Target, a type-4 uracil-DNA glycosylase from bacteria (possibly one domain of it): MDSLTEIARQVSNCTDCPLNKTRTNTVPGDGPETASIMIIGEAPGYNEDQQGRPFVGAAGRLLDQLLRSIDMKREEVFITNTVKCRPINNRDPLLDETAACKKYLDRQINLISPQVIVTLGRYALSAFMPNAKISNVRGIAQNVNNQIVFPIYHPAAALRQNKFRQIISEDMQKLSTLLNSKGDPGPDDNDPKSQQLSMF
Starting binder, a nanobody: QVQLQESGGGLVQPGGSLRLSCAASGSTIINNNVGWYRQAPGKQREPVAISKRNGYLNYAEPVKGRFTISRDNAQNKVYLQMNSLKPEDTAVYYCWLLVGITRVESWGQGTQVTVSS

Backbone model:
Amino acid sequence: MDSLTEIARQVSNCTDCPLNKTRTNTVPGDGPETASIMIIGEAPGYNEDQQGRPFVGAAGRLLDQLLRSIDMKREEVFITNTVKCRPINNRDPLLDETAACKKYLDRQINLISPQVIVTLGRYALSAFMPNAKISNVRGIAQNVNNQIVFPIYHPAAALRQNKFRQIISEDMQKLSTLLNSKGDPGPDDNDPKSQQLSMF
Amino acid sequence: QVQLQESGGGLVQPGGSLRLSCAASGSTIINNNVGWYRQAPGKQREPVAISKRNGYLNYAEPVKGRFTISRDNAQNKVYLQMNSLKPEDTAVYYCWLLVGITRVESWGQGTQVTVSS
């Protein structure tokens, strides 16, 4: 049976693209297989490469604050990137690097089967909507092959400009509203027409 | 509250077939993950066949090609067709449901499957 543990093991030994030659540690992702939300960024940075964990630098700390603002804890979501190895000097990954790593992301998506995929930044968005401009689709739920994708700006953009922090914060509130509207009201209502919000 | 009721277990000879059924109430199976786990004597509970909400099917290696998981969304039921049964398939089989949005897992009481000559 496939599992997140098996994927992480294979990623740690992967040599399928040139990023393997310059990484310190692979960064397969963190979170439970039961996560309702999967958060997908672009690539590991320096701190992530050193620790083998996603989003542990300044952008990661902002991501934690954003999750808390909608009553979510980091351990309740699955966090990963489109590539699992750090590009030198934090350059953007090349198309062939992303393509070589895609098999792991696809398996993670299948195993988790999240209610919502949150993409962080344009490169993560392009894995799902290659022709979309992030400025046009951010903060709006998209249906991509029966998977809800919710694009937001990458938290790193907010580290330099306060306007992006405000935009991302507002988009997170829209995400919270989306999640509450999809709640299953539970067993006391067996009527298939009732899709009530979950309890507070 | 979610309730799961298994049926269809029993005693069967090697090479035989059984079909397990799980009736769910208190939540729909559509849009949720469902599946079957088993526990053999003296072993830990292990996954057998999982049907993810997105249609992805994940089978344990020992059962691939012999077992088939399926759904009936209209009746809110999950099935496990078990063919070419072997003595090592002897276990209590448990229905499992994960409500994705709340991340709440539910388990049935289990049904015994015994494969012996």

Both chains are numbered sequentially as shown, so the nanobody numbers follow no antibody scheme. Enzymes of the target's family remove uracil from DNA.

The site on the target is a patchwork. Met1 and Asp2 lie at the start of the chain; Glu33, Thr34 and Ala35 form a loop, with Glu76 on a helix nearby. The helix residues Asn110, Leu111 and Ile112 run into a loop of Ser113, Pro114 and Gln115. Further along are Leu179, Lys182 and Asp189. A binder therefore meets greasy, polar and charged surface within one footprint.

The starting nanobody covers it mainly with its second and third binding loops, CDR2 and CDR3. From CDR2, Lys52, Arg53, Asn54 and Tyr56 cover target residues 110 to 115, while Asn58 joins the framework residue Pro47 at target Met1. From CDR3, Leu98 and Arg103 meet target Thr34, and Ile101 lies against target Gln115 and Lys182.

Every structure here is modelled, and every verdict on binding is a prediction computed from the modelled interface, not a measurement.

Q: The starting design is the first incumbent. Position 32 is in the first binding loop, CDR1. What happens with the replacement p.Asn32Trp?

A: This candidate is expected to be a much weaker binder, so the incumbent stays. Asn32 has no lasting contact with the target, so no known bond is given up. With Trp32, however, the model finds no placement it can trust. A likely reason is size: a large aromatic side chain may disturb a loop that held a small polar one.

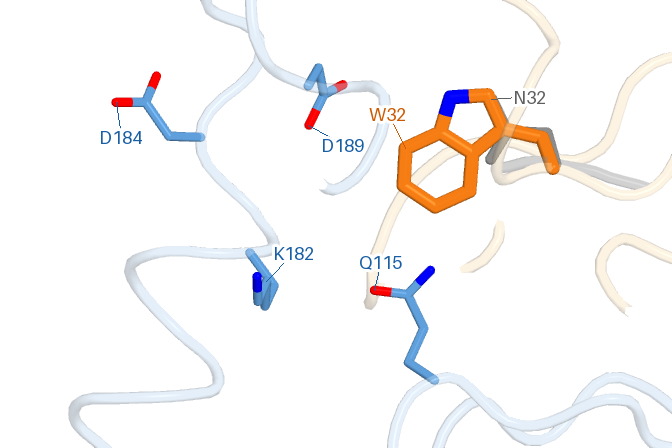
Close-up of p.Asn32Trp, with the old side chain in gray, the new one in orange, and target residues Gln115, Lys182, Asp184 and Asp189 in blue. Dashes in these pictures mark polar contacts in a single prediction; some don't hold up in repeat predictions, and the text doesn't count them.

Q: Now one replacement in each binding loop: p.Gly26Asn + p.Arg53Lys + p.Gly100Asp. Does the incumbent hold?

A: It does; the candidate is strongly disfavored by the calculation. In the incumbent, Arg53 lies against target Ser113 and Gln115, and its side chain hydrogen-bonds to Gln115 and to the backbone of Pro114. Gly26 and Gly100 make only glancing contact. The candidate has no dependable pose, so its new contacts cannot be read. Lysine keeps arginine's charge but has fewer ways to hydrogen-bond, which may matter here, though the three replacements cannot be separated.

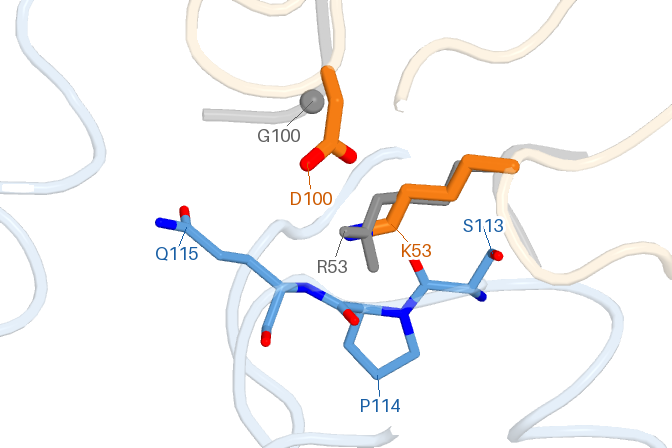
Close-up of p.Arg53Lys and p.Gly100Asp, with target residues Ser113, Pro114 and Gln115.

Q: Position 50 is at the start of CDR2. What does p.Ile50Gly do?

A: It is computed to be highly unfavorable, and the incumbent remains. Ile50 only grazes target Met1, so the lost contact looks too small to account for the result. The candidate again lacks a reliable pose. Glycine removes the whole greasy side chain and makes the backbone more flexible, so the loop itself may be less well held.

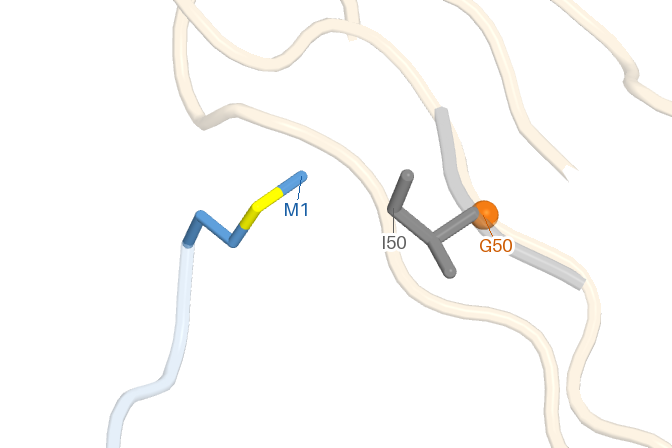
Close-up of p.Ile50Gly, laid onto the earlier design's pose, with target residue Met1.

Q: Next, one replacement in CDR1 and two in CDR3: p.Ile30Ser + p.Ile101Arg + p.Arg103Leu. Better or worse?

A: Much worse: a far weaker binder is expected, and nothing is carried forward. Ile30 has no lasting contact to lose. Ile101 rests on target Gln115, Lys182 and Gly183, while Arg103 hydrogen-bonds to Thr34 and lies along Glu76. No trustworthy pose emerges for the candidate. Leucine cannot offer arginine's charge near acidic Glu76, a plausible part of the loss, but the blame cannot be divided among the three.

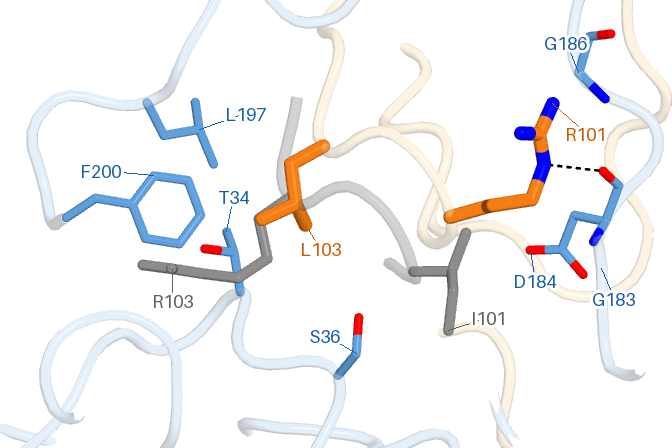
Close-up of p.Ile101Arg and p.Arg103Leu, with target residues including Thr34, Ser36, Gly183 and Asp184.

Q: What if position 103 in CDR3 is changed alone, as p.Arg103Asn?

A: The calculation disfavors this candidate too, though less severely, and the incumbent stays. Arg103's hydrogen bond to target Thr34 and its contact with Glu76 are gone; Asn103 merely grazes Thr34. The pose shifts, and Asn54 of the binder gains contact with target Ser113, without making up the difference. Asparagine is polar but shorter and uncharged, so it probably cannot replace arginine beside Glu76.

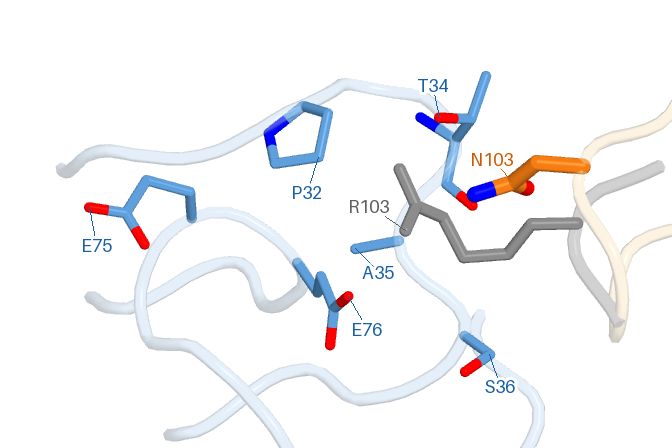
Close-up of p.Arg103Asn, with target residues including Thr34, Ala35, Glu75 and Glu76.

Q: Consider p.Gly26Leu + p.Tyr59Phe + p.Gly100His, again one replacement per binding loop. Is this an advance?

A: No. The candidate is computed to be very unfavorable, and the incumbent is kept. All three original residues touch the target only lightly: Gly26 at Gly186, Tyr59 at Met1, and Gly100 at Ser36 and Gln115. The model cannot place the candidate with confidence. Both glycines gain bulky side chains, which may strain their loops, but the contacts do not show which replacement matters.

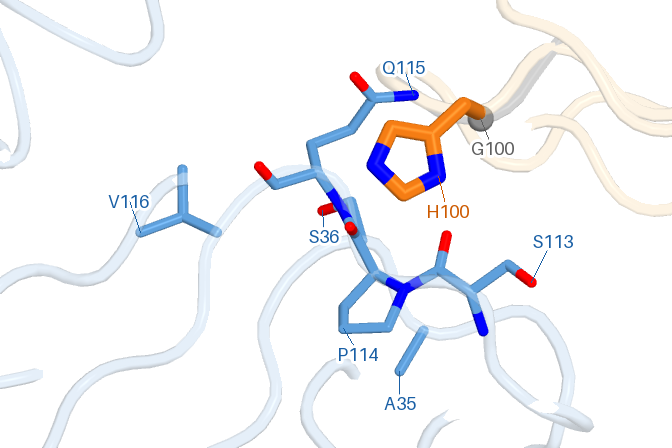
Close-up of p.Gly100His, laid onto the earlier design's pose, with target residues including Ser36, Ser113, Pro114 and Gln115.

Q: Position 56 is in CDR2. How does p.Tyr56Thr fare?

A: Badly: it is expected to be a much weaker binder, and the incumbent survives. Tyr56 lies against target Asn110. The candidate has no dependable pose to show what Thr56 would do. Threonine is small and has no aromatic ring, so it probably cannot cover the same surface.

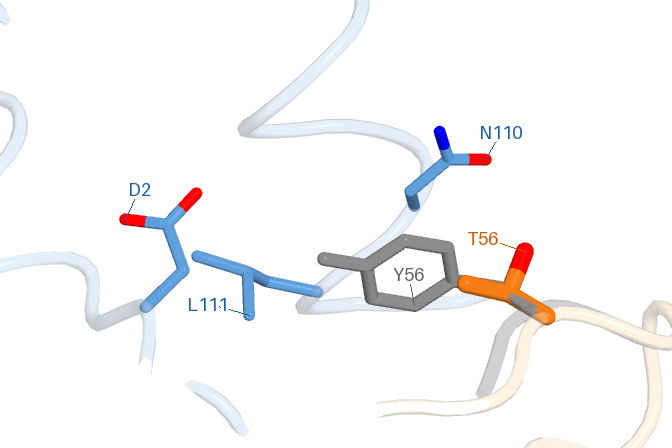
Close-up of p.Tyr56Thr, laid onto the earlier design's pose, with target residues Asp2, Asn110 and Leu111.

Q: One replacement in CDR1 and two in CDR3: p.Gly26Glu + p.Leu98Ala + p.Gly100Leu. What is the verdict?

A: Strongly disfavored by the calculation; the incumbent does not change. Leu98 rests on target Thr34, and the two glycines make only slight contacts. With all three replaced, no convincing pose is found. Alanine offers less greasy surface than leucine, which may weaken the contact at Thr34, but the added bulk at both glycines could matter just as much.

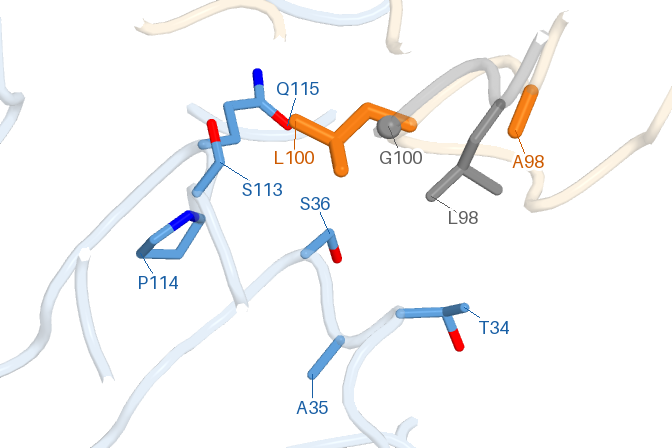
Close-up of p.Leu98Ala and p.Gly100Leu, with target residues including Thr34, Ser36, Ser113 and Gln115.

Q: Position 59, near the end of CDR2, is now changed alone: p.Tyr59Ile. Does that help?

A: Yes, this candidate is expected to be a stronger binder and becomes the new incumbent. Tyr59 touches target Met1 only lightly, and Ile59 does the same. The contacts therefore do not explain the gain. Isoleucine is greasy, as is Met1, but that alone is thin evidence.

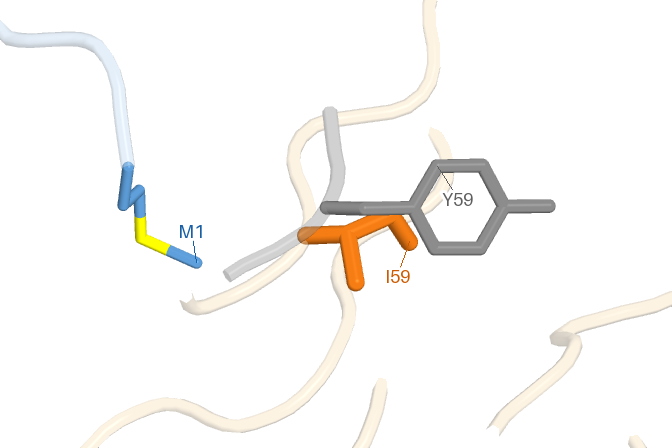
Close-up of p.Tyr59Ile, with target residue Met1.

Q: With Ile59 in place, what follows from p.Arg53Asp + p.Tyr56Gly + p.Leu98Asn?

A: A large predicted loss: the candidate is computed to be very unfavorable, and the incumbent with Ile59 stays. Arg53 covers target Ser113 and Gln115, Tyr56 covers Asn110, and Leu98 covers Thr34. All three contacts are put at risk together, and no reliable pose remains. The replacements remove a positive charge, an aromatic ring and a greasy side chain; their separate costs are unknown.

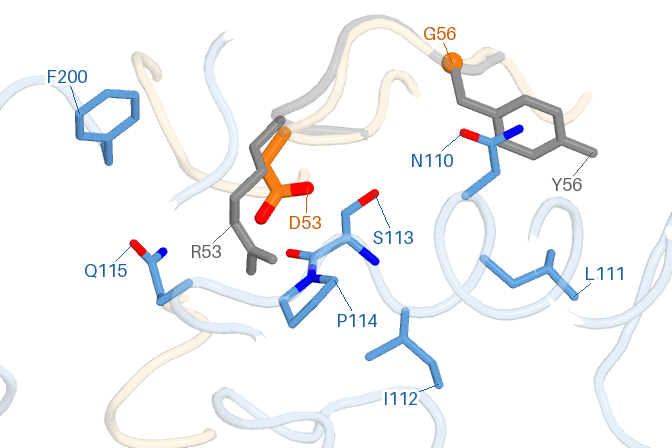
Close-up of p.Arg53Asp and p.Tyr56Gly, laid onto the earlier design's pose, with target residues including Asn110, Ser113, Pro114 and Gln115.

Q: Position 27 in CDR1 has no lasting contact with the target. Is p.Ser27Gly then harmless?

A: Not by this calculation, which disfavors it; the incumbent stays. Gly27 also makes no steady contact, yet losses appear elsewhere. The backbone of Asn31 no longer hydrogen-bonds to target Gln115, Ile101 leaves Leu179, and Arg103 loses a hydrogen bond to the backbone of Thr34. Glycine's extra flexibility may loosen the loop, an indirect effect.

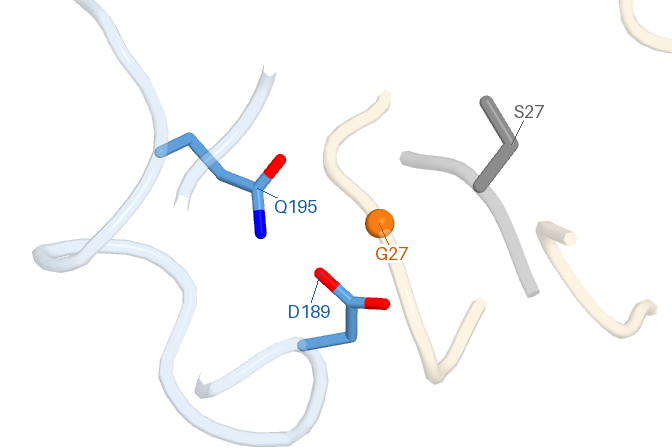
Close-up of p.Ser27Gly, with target residues Asp189 and Gln195.

Q: Back to position 56, this time with a long, charged side chain: p.Tyr56Arg. Can it serve?

A: The prediction says no, by a wide margin, and the incumbent is unchanged. Tyr56's contact with target Asn110 is again at stake, and Arg56 yields no pose worth trusting. Arginine is long, so length alone does not seem to be enough; the flat aromatic ring is the likelier need.

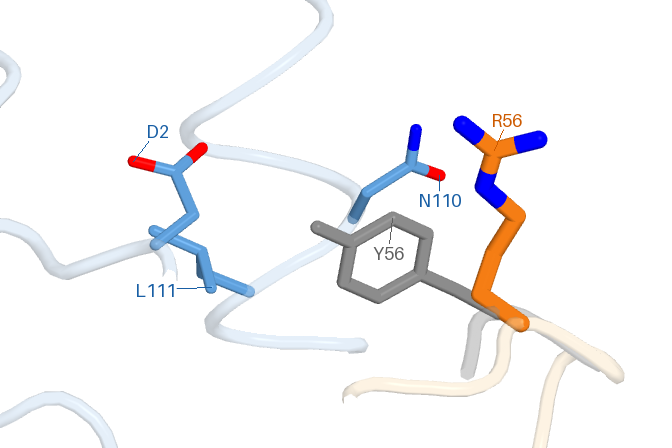
Close-up of p.Tyr56Arg, laid onto the earlier design's pose, with target residues Asp2, Asn110 and Leu111.

Q: And position 53, changed alone to a shorter polar residue: p.Arg53Asn?

A: This candidate is expected to be a much weaker binder, so the incumbent holds. Arg53's contact with target Ser113 and Gln115 gives way to a single hydrogen bond from Asn53 to Ser113. The pose shifts, and Asn54 loses its hydrogen bonds to Asn110 and Ser113, as does the backbone of Asn31 to Gln115. Asparagine is probably too short to cover what arginine covers.

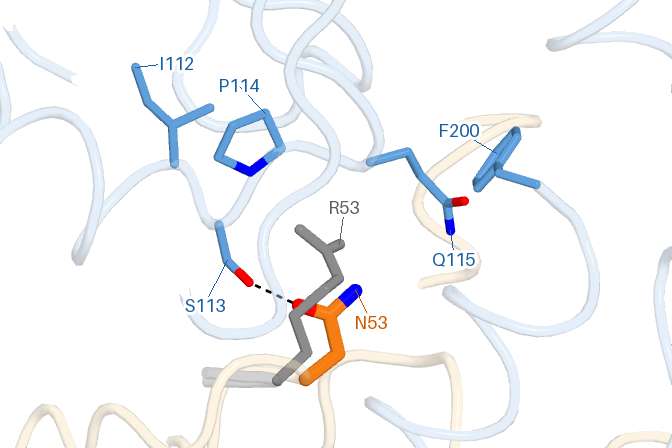
Close-up of p.Arg53Asn, with target residues including Ile112, Ser113, Pro114 and Gln115.

Q: Position 33 is at the end of CDR1. What does p.Asn33His change?

A: It is favored by the calculation and becomes the incumbent, alongside Ile59. Asn33 only skims target Ile112 and Ser113, whereas His33 rests firmly against Ser113. Lys52 loses its salt bridge with target Glu33, yet the prediction still improves. Histidine's larger, aromatic side chain plausibly gives the better cover.

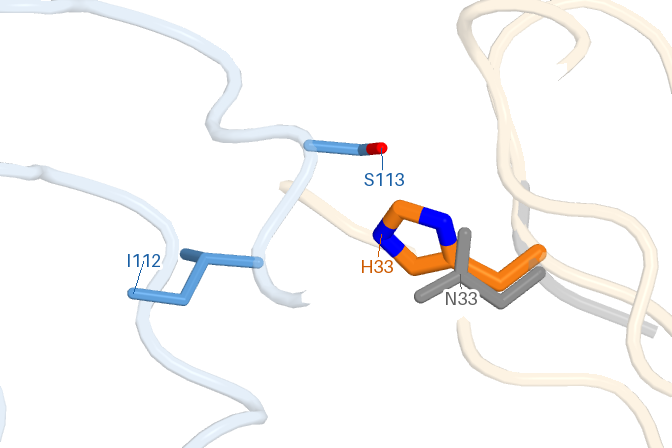
Close-up of p.Asn33His, with target residues Ile112 and Ser113.

Q: Finally, one replacement in each binding loop: p.Ile30Asn + p.Asn54Ser + p.Ile101Arg. Does the incumbent give way?

A: It does; the candidate is computed to be favorable, and all three replacements are carried forward. Residue 30 still has no steady contact. Ser54 keeps the hydrogen bond to target Ser113 but not the one to Asn110. Arg101 gives up Ile101's greasy contacts and hydrogen-bonds to the backbone of Leu179, despite lying near the like charge of Lys182. The pose shifts, and the Asn31 backbone bond to Gln115 is lost. The new polar bond may help, but the gain belongs to the set.

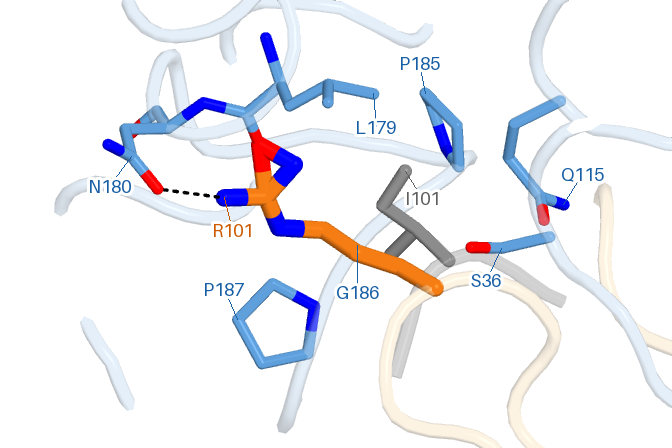
Close-up of p.Ile101Arg, with target residues including Gln115, Leu179, Asn180 and Pro185.

This last candidate is the overall best, and is predicted to bind much more strongly than the starting design. It carries Asn30, His33, Ser54, Ile59 and Arg101: QVQLQESGGGLVQPGGSLRLSCAASGSTINNNHVGWYRQAPGKQREPVAISKRSGYLNIAEPVKGRFTISRDNAQNKVYLQMNSLKPEDTAVYYCWLLVGRTRVESWGQGTQVTVSS

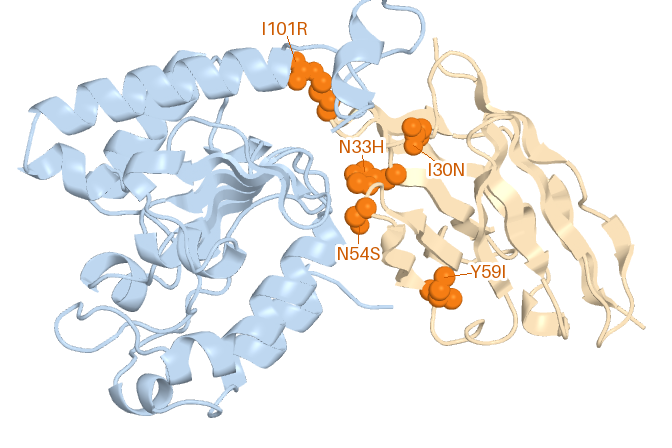
The whole final complex, with the target in pale blue, the binder in pale orange, and the side chains that differ from the start as orange spheres.

What does this target want from a binder? The predictions favor a long, positively charged arginine at 53, spread over target Ser113 and Gln115 and bonded to the backbone of Pro114. Asparagine there fares much worse alone; lysine and aspartate fail only in mixed sets, so their own costs are uncertain. At 56 they favor an aromatic tyrosine against Asn110 and Leu111: threonine and arginine each fail alone. At 103 they favor arginine, beside Thr34 and Glu76; asparagine alone is worse, and leucine fails within a set.

At 33, histidine against Ser113 is preferred to asparagine. At 59, isoleucine is preferred to tyrosine, for reasons the contacts do not reveal. A greasy leucine at 98 suits Thr34, although its replacements were never tested alone. Arginine at 101 appears in both a failed set and a successful one, so its value depends on its companions or remains unsettled. The same caution covers Asn30 and Ser54.

The predictions also advise care away from the main contacts. Tryptophan at 32, and glycine at 27 or 50, are each disfavored alone, though the original residues touch the target little or not at all. Side chains added at Gly26 and Gly100 appear only in failed sets, so keeping both glycines is the cautious choice, not a proven rule.